Biochemist: The target is a bacterial protein annotated as "plasmid stabilization system".

Target sequence: MNLEKNWELKIDPGVYKDLSKIPKNYATKIWDAISYFSNSPYSGDIEKIKGEVNLWRRRVGVYRIFYEIYPKVNFIHILWIERRSSKTY

Starting nanobody, numbered sequentially along the chain: EVQLVESGGGLVQAGGSLRLFCAASGFTYDDYYDSWLRQAPGKRREWVALILADGTTAYADSVKDRFTISRDNAKNTVSLQMNSLKPEDTAIYFCARTRKYTRDNYGNPPEYWGQGTQVTVSS

Predicted structure:
């Protein structure tokens, strides 16, 4: 029997501020992705950040969602959103 | 420098209760969260409970409703109340304090660990 996927999702208040600075059509897509994390934080275009204990990012178009996953306690903390850097230095 | 010292471990019979304490000392940053982990013999270390700076808590399913994490900010201590103990709860229990990630500080934030306290639950 498949167990119910009941991830507790906490959204850092700064995420709402980040979304307010993003064009509406992209902000909606990002919010849809965040809303789905309670079903699974492992879906989508995701990557664990090298060298960090528990920091992940998920890509949504030109934006990335940064978050922490605590699998043993079924807990996810959405931390901030930023636009993908082009690394054009 | 933050130091963490666990106490309150011991031998207890199944069905019993035990309260663990983690005393933190040294300089403390506002953006830390605290956790309890445990490691049974021959097993990997696993998360048991966490408590964020704003008081948000989360628990492993195996201990939910039996264990309670709490924090006393005035005493800089974290505790784990363990009720209805089972032999499967036998482990070394560790407390940890971890700095929360922000966009300005990720890239190896410090993590502090205690040395652990043994909990043994006899059947």
């Amino acid at each position: 029997m498949n167990l119910e996927k009941n991830w507790e999702l906490k959204i850092d208040p700064g995420v709402y501020k980040d979304l307010s600075k993003i064009p509406k059509n992209y902000a909606t897509k990002i919010w849809d992705a965040i809303s789905y994390f309670s079903n699974s934080p492992y879906s989508g275009d995701i990557e664990k950040i090298k060298g960090e204990v528990n920091l992940w990012r998920r890509r949504v178009g030109v934006y990335r969602i940064f978050y922490e996953i605590y699998p043993k306690v079924n807990f996810i903390h959405i931390l901030w959103i930023e636009r993908r850097s082009s690394k054009t230095y | 420098e933050v130091q963490l010292v666990e106490s309150g471990g011991g031998l207890v019979q199944a069905g019993g209760s035990l309260r663990l304490f983690c005393a933190a000392s040294g300089f403390t940053y506002d953006d830390y969260y605290d956790s309890w982990l445990r490691q049974a013999p021959g097993k990997r270390r696993e998360w048991v409970a966490l408590i964020l700076a704003d008081g948000t808590t989360a628990y492993a399913d195996s201990v939910k409703d039996r264990f309670t994490i709490s924090r006393d900010n005035a005493k800089n201590t974290v505790s784990l109340q363990m009720n209805s103990l089972k032999p499967e709860d036998t482990a070394i229990y560790f407390c940890a304090r971890t700095r929360k990630y922000t966009r300005d500080n990720y890239g190896n934030p410090p993590e502090y660990w205690g040395q652990g306290t043994q909990v043994t639950v006899s059947s």

Structural biologist: Every structure and every effect on binding here is computed rather than measured, a judgment drawn from how a predicted interface is rated.

Biochemist: What does D54Y do in the binder's CDR2 loop?

Structural biologist: Computed binding stays about level. A small acidic side chain becomes a large aromatic one, but neither version is placed reliably on the target, so there are no trustworthy contacts to compare. The start remains the best design so far.

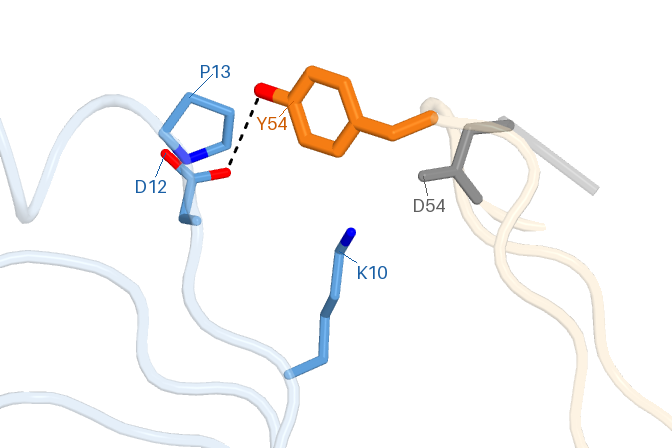
D54Y with target Lys10, Asp12 and Pro13, showing the old side chain in gray, the new one in orange and target residues in blue. Each close-up shows one of several predicted models, with close polar atoms joined by dashes; some don't hold up in repeat predictions, and the text doesn't count them.

Biochemist: And D54E, which keeps the charge?

Structural biologist: It ranks about the same as the start. Glutamate carries the negative charge one carbon farther out, and the binder's position is just as uncertain.

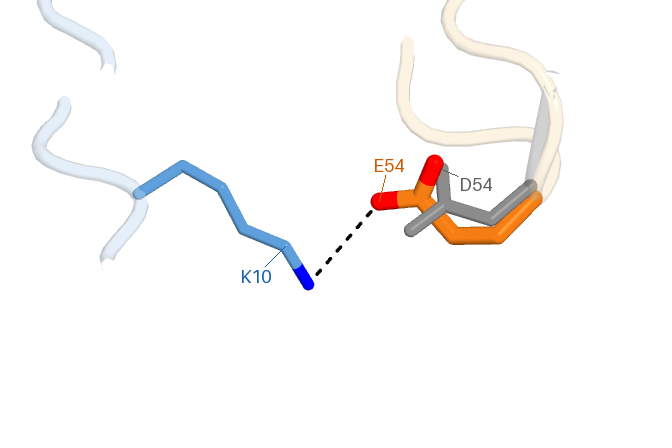
The D54E swap with target Lys10.

Biochemist: What about G107D in CDR3?

Structural biologist: That swap is computed to be neutral. It puts a charge where there was a flexible glycine, without producing a dependable binding mode.

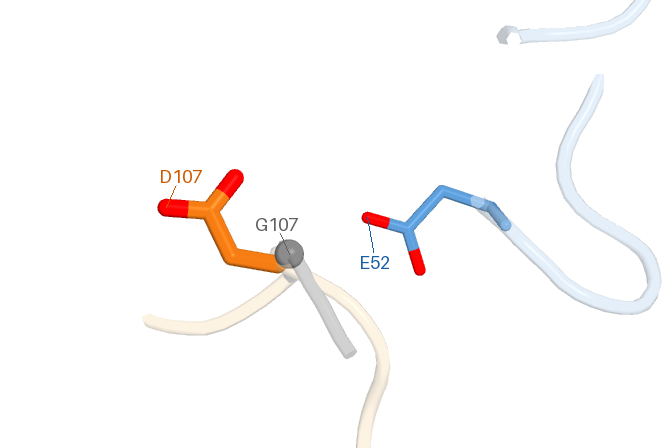
The G107D swap with target Glu52.

Biochemist: How does L52N fare in CDR2?

Structural biologist: It ranks worse than the start. A hydrophobic side chain becomes a polar amide of similar size. Losing nonpolar surface may be the cost, but neither complex is certain enough to show that.

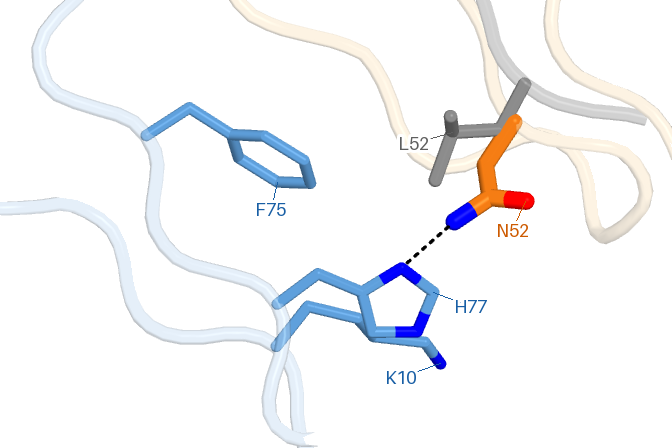
L52N with target Lys10, Phe75 and His77.

Biochemist: And L50M, in the same loop?

Structural biologist: Computed binding hardly moves. Methionine is hydrophobic like leucine, though unbranched and more flexible, and the binder's placement is unresolved with either.

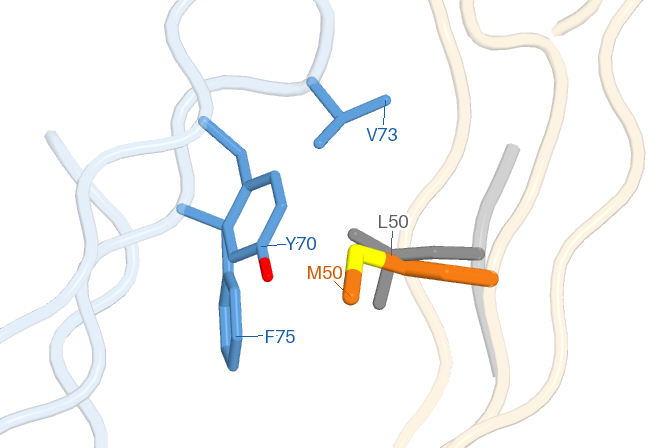
L50M with target Tyr70, Val73 and Phe75.

Biochemist: What does methionine do farther along CDR2, as A58M?

Structural biologist: This mutant ranks roughly level with the start. The longer side chain offers more nonpolar surface than alanine, yet no convincing complex emerges.

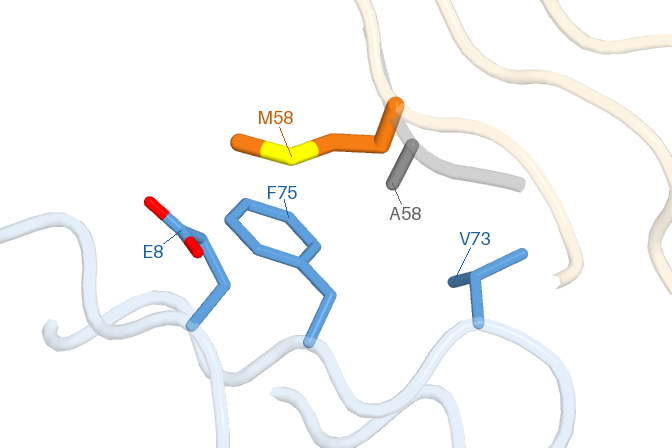
A58M with target Glu8, Val73 and Phe75.

Biochemist: What happens with R103G in CDR3?

Structural biologist: Computed binding goes down. The loop loses a long, positive side chain and gains backbone freedom. Either could matter, and with both placements doubtful, contacts cannot settle which. The start is still the best design so far.

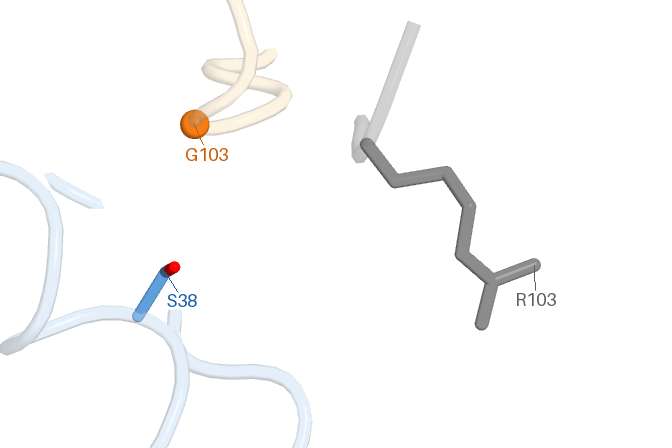
R103G with target Ser38, the old binder laid onto the new pose.

Biochemist: And T98R, at the base of CDR3?

Structural biologist: Computed binding goes up sharply, and this mutant becomes the best design so far. With Thr98 the binder has no reliable placement. With Arg98 it forms a salt bridge to target Glu68 and a hydrogen bond to target Tyr70, both on one strand. Arginine combines reach, positive charge and hydrogen-bond donors, which probably lets it anchor the binder there.

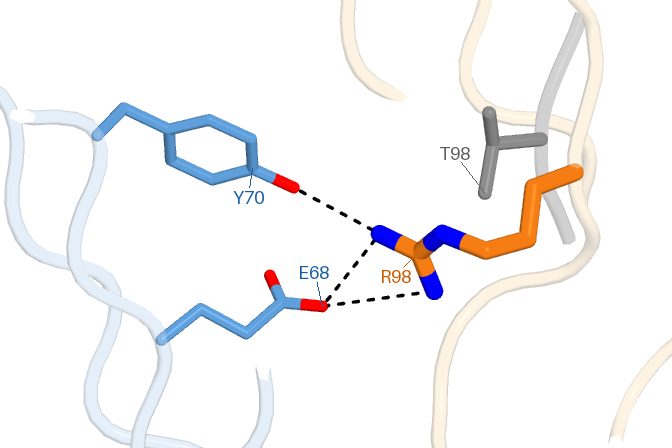
T98R with target Glu68 and Tyr70.

Biochemist: With Arg98 in place, what does K100H do in CDR3?

Structural biologist: It is computed to be unfavorable. Binder Lys100 makes a salt bridge with Asp12 in a target loop, whereas histidine hydrogen-bonds to it and rests against target Leu79. Binder Tyr33 and Tyr101 gain packing on target Tyr70 and Leu79, respectively, while binder Leu52 and Thr56 lose theirs on target His77 and Lys10. The new contacts apparently fail to repay the lost charge pair and CDR2 packing, so lysine stays.

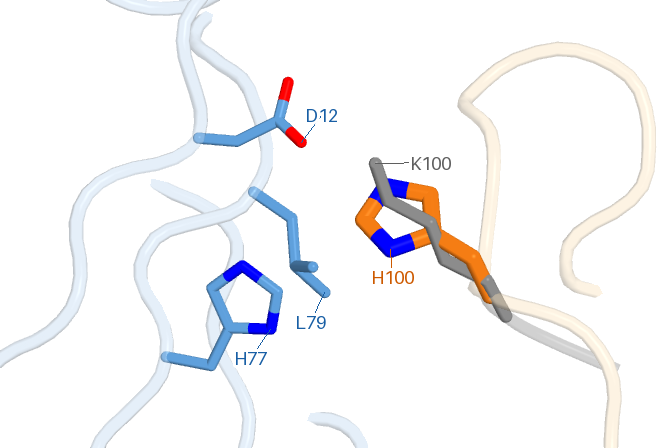
K100H with target Asp12, His77 and Leu79.

Biochemist: What about a proline in CDR2, L50P?

Structural biologist: It ranks better and is carried forward with Arg98. Binder Leu50 lies against target Tyr70 and Phe75, while proline keeps Tyr70 and trades Phe75 for Val73. The binder's framework Trp47 picks up target Val53 and Pro71, and its Arg98 gains a hydrogen bond to target Asn54. In exchange, binder Ala58 leaves target Val73, and binder Asp61 loses a hydrogen bond to target Asn74. The compact ring may let its neighbors settle more snugly on this largely nonpolar patch.

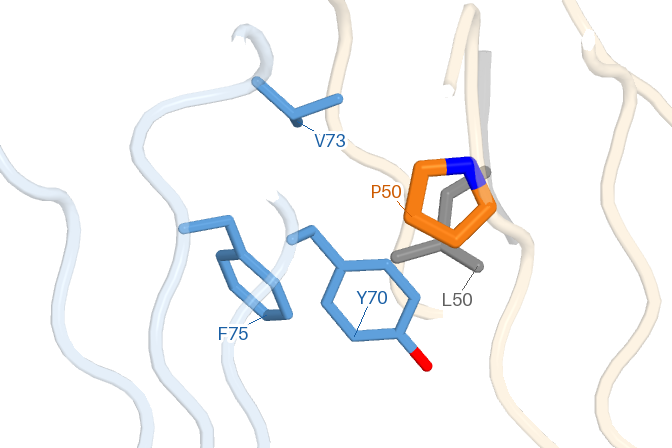
L50P with target Tyr70, Val73 and Phe75.

Biochemist: And taking a proline out of CDR3, with P109T?

Structural biologist: Computed binding goes up by a large margin, so Thr109 joins Arg98 and Pro50 in the best design so far. Binder Pro109 has no consistent contact with the target, and threonine only grazes target Glu52. Meanwhile, binder Tyr101 moves its hydrogen bond from target Glu52 to Asn54. Those changes hardly explain so large a gain. Threonine may suit a loop shape that proline's restricted backbone disfavors.

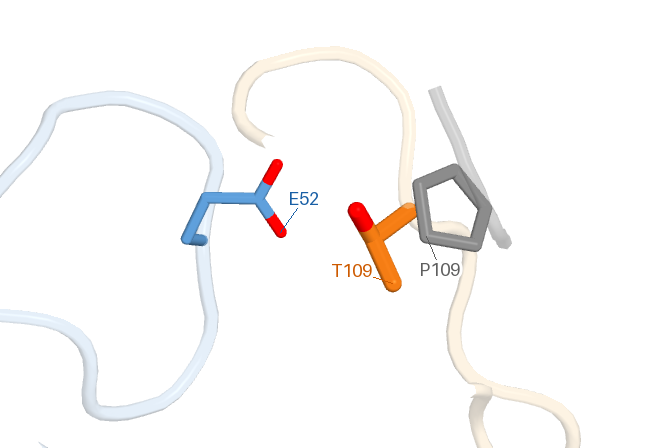
The P109T swap with target Glu52.

Biochemist: How does histidine compare there, as T109H?

Structural biologist: It ranks worse, and threonine is kept. Both residues just brush target Glu52, so the contacts do not explain the difference. It does suggest that the choice of side chain matters here, beyond simply removing proline.

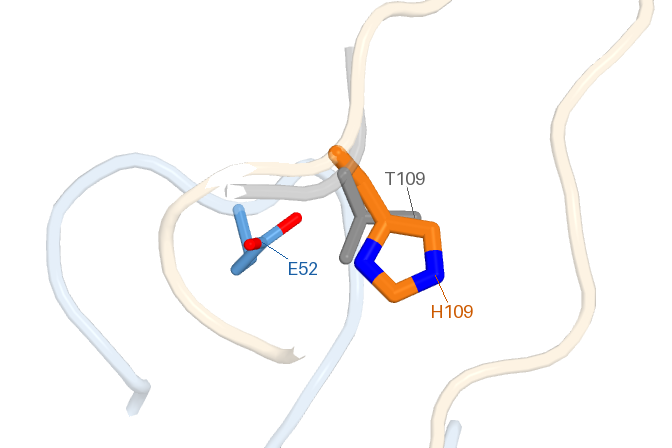
The T109H swap with target Glu52.

Biochemist: What does A58F do in CDR2?

Structural biologist: Computed binding goes down. Binder Ala58 sits against target Phe75, and phenylalanine reaches target Glu8 and Val73 as well. However, binder Leu52 comes away from target His77, and hydrogen bonds disappear between binder Thr56 and target Lys10 and between binder Tyr101 and target Asn54. The bulky, rigid ring seems to win its own contacts at the expense of the wider fit.

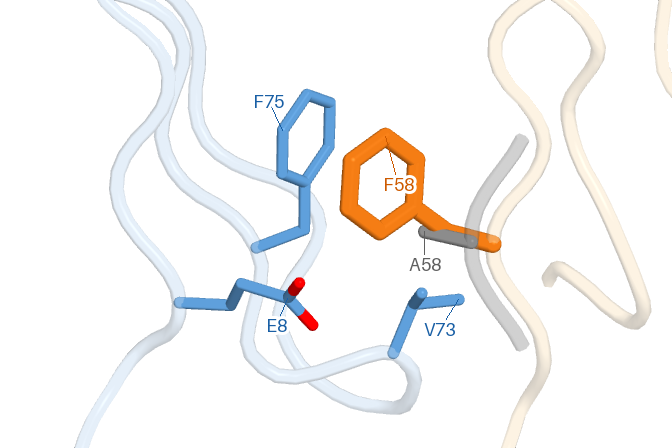
A58F with target Glu8, Val73 and Phe75.

Biochemist: And G107H in CDR3?

Structural biologist: That swap is computed to be unfavorable. Binder Gly107 uses its backbone to hydrogen-bond with Glu52 in a target loop, while histidine makes only glancing contact. Binder Tyr101 also loses its hydrogen bond to target Asn54. Glycine may allow a close approach that histidine disturbs. Aspartate was neutral here, but in a design with no settled interface to disturb.

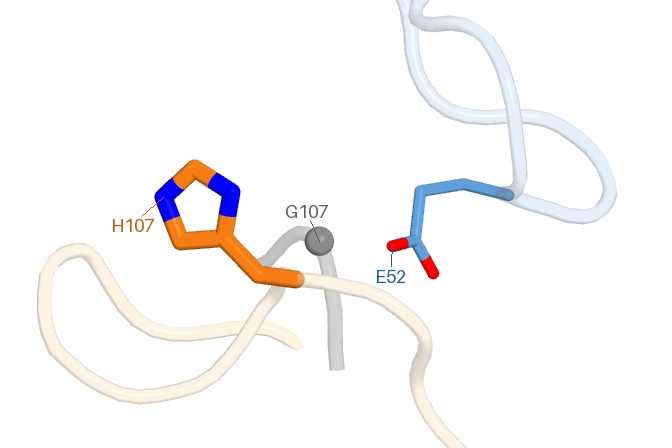
The G107H swap with target Glu52.

Biochemist: What about T102P, in the same loop?

Structural biologist: It ranks worse than the best design so far. Either residue merely skims target Trp80, but hydrogen bonds are lost from binder Tyr33 to target Glu68 and from binder Arg98 to target Asn54. Proline restricts the backbone and removes its amide hydrogen, which could shift the loop enough to affect contacts some distance away.

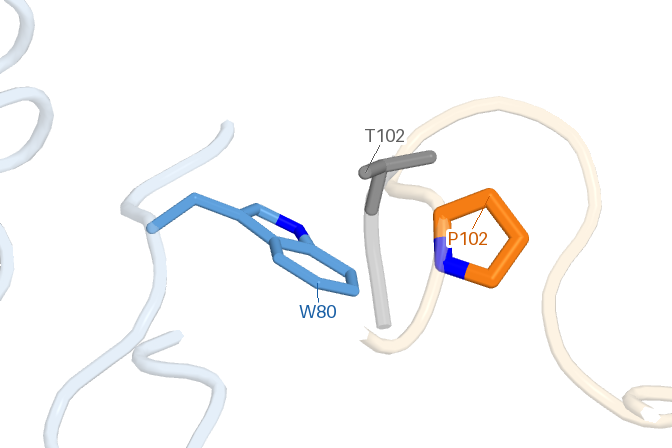
The T102P swap with target Trp80.

Biochemist: How does Y106T fare in CDR3?

Structural biologist: Computed binding goes down. Binder Tyr106 covers a hydrophobic patch formed by target Ile49, Leu55, Phe66 and Trp80. Threonine only brushes Ile49, Glu52, Leu55 and Trp80, and binder Asn108 loses its backbone hydrogen bond to target Glu52. Threonine is probably too short to cover that surface.

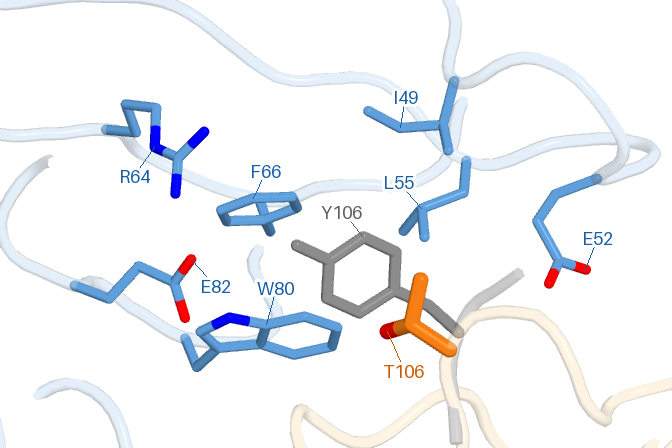
Y106T with target residues including Ile49, Leu55, Phe66 and Trp80.

Biochemist: What does adding a charge to CDR2 do, with T56D?

Structural biologist: Computed binding is essentially unchanged, so threonine stays. Binder Thr56 lies against target Lys10 and hydrogen-bonds to it, while aspartate keeps the packing and forms a salt bridge. A charge pair need not beat a hydrogen bond, perhaps because the charged group costs more to pull away from water.

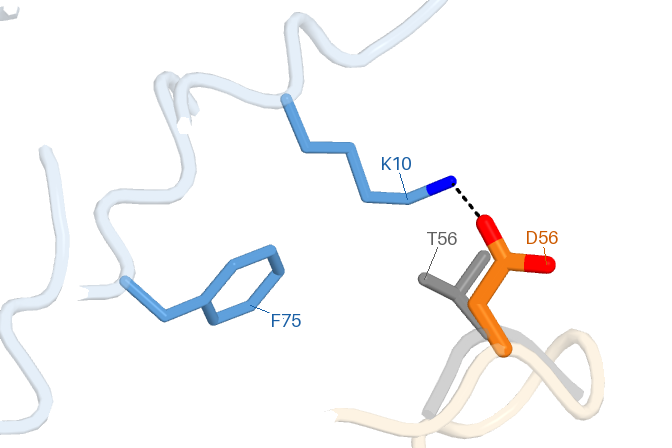
T56D with target Lys10 and Phe75.

Biochemist: And R98N in CDR3?

Structural biologist: This mutant ranks far worse. Binder Arg98 pairs with target Glu68 and hydrogen-bonds to target Asn54 and Tyr70, whereas asparagine holds no lasting contact. Binder Trp47 also loses target Val53 and Pro71, and binder Tyr101 loses its hydrogen bond to target Asn54. New contacts from binder Thr56 to target Phe75 and from binder Thr109 to target Glu52 do not make up for it. Like threonine, asparagine is polar but short and uncharged, suggesting that this position needs reach, charge or both.

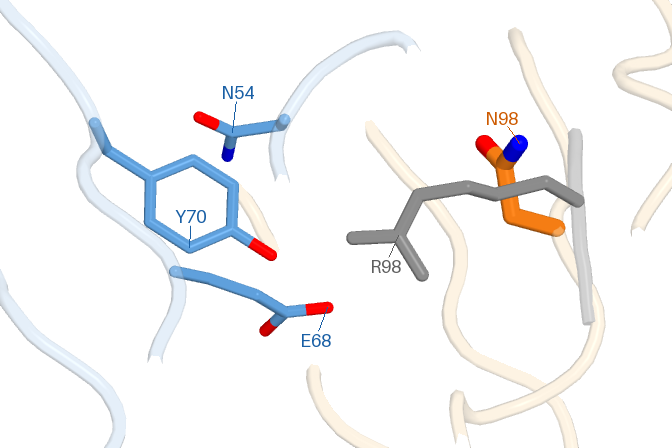
R98N with target Asn54, Glu68 and Tyr70.

Biochemist: What happens with Y106K?

Structural biologist: It ranks about level with the best design so far, and tyrosine is retained. Lysine keeps the packing on target Phe66 and Trp80, gives up that on Ile49 and Leu55, and adds a salt bridge to target Glu82. Binder Tyr101 gains packing on target Asn54, and binder Thr109 a hydrogen bond to target Glu52. Unlike threonine, lysine has a long hydrocarbon stem that can plausibly replace part of the ring, with its charge making up the rest.

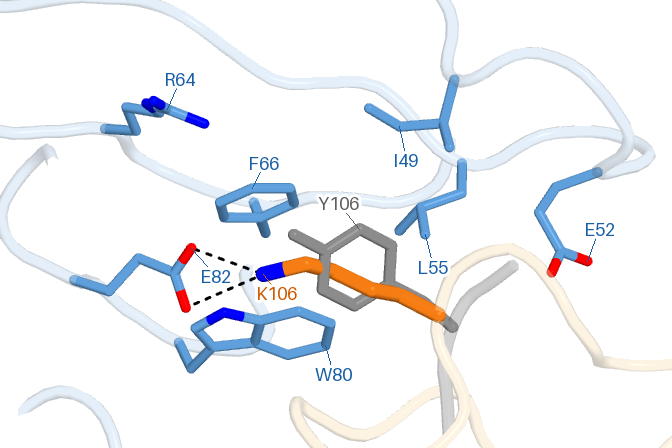
Y106K with target residues including Phe66, Trp80 and Glu82.

Biochemist: Which design is best overall?

Structural biologist: The one carrying L50P, T98R and P109T. It ranks far better than the start, and its interface is predicted with confidence.

Its sequence is: EVQLVESGGGLVQAGGSLRLFCAASGFTYDDYYDSWLRQAPGKRREWVAPILADGTTAYADSVKDRFTISRDNAKNTVSLQMNSLKPEDTAIYFCARRRKYTRDNYGNTPEYWGQGTQVTVSS

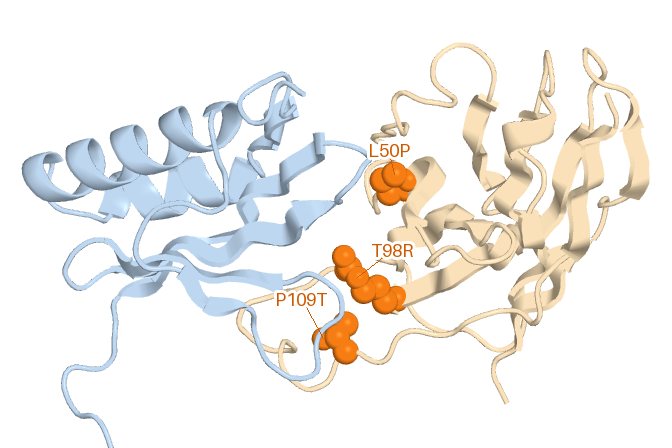
The whole final complex, with the target pale blue, the binder pale orange and side chains that differ from the start as orange spheres.

Biochemist: So what does this target want from a binder?

Structural biologist: Above all, the predictions favor arginine at binder position 98, reaching target Glu68, Tyr70 and Asn54. They also favor long, positive side chains at 100 and 103, which pair with target Asp12 and Asp18. The hydrophobic surface around target Leu55 and Trp80 is covered by binder Tyr101 and Tyr106, and 106 appears to need a large side chain, with lysine serving about as well as tyrosine. In the same loop, glycine is preferred to histidine at 107, and threonine to proline or histidine at 109.

Outside CDR3, the predictions favor modestly sized nonpolar residues, Pro50, Leu52 and Ala58, against the target's stretch from Tyr70 to His77, with binder Trp47 alongside. Target Lys10 takes polar partners from the binder: Asp54, and either threonine or aspartate at 56. Binder Tyr33 hydrogen-bonds to target Glu68 and His77, and binder Glu46 pairs with target Lys72, though no swap tests either.

The changes to avoid, by these predictions, are short neutral residues at binder positions 98 and 106, loss of positive charge at 100 or 103, asparagine at 52, phenylalanine at 58, histidine at 107 or 109, and proline at 102 or 109.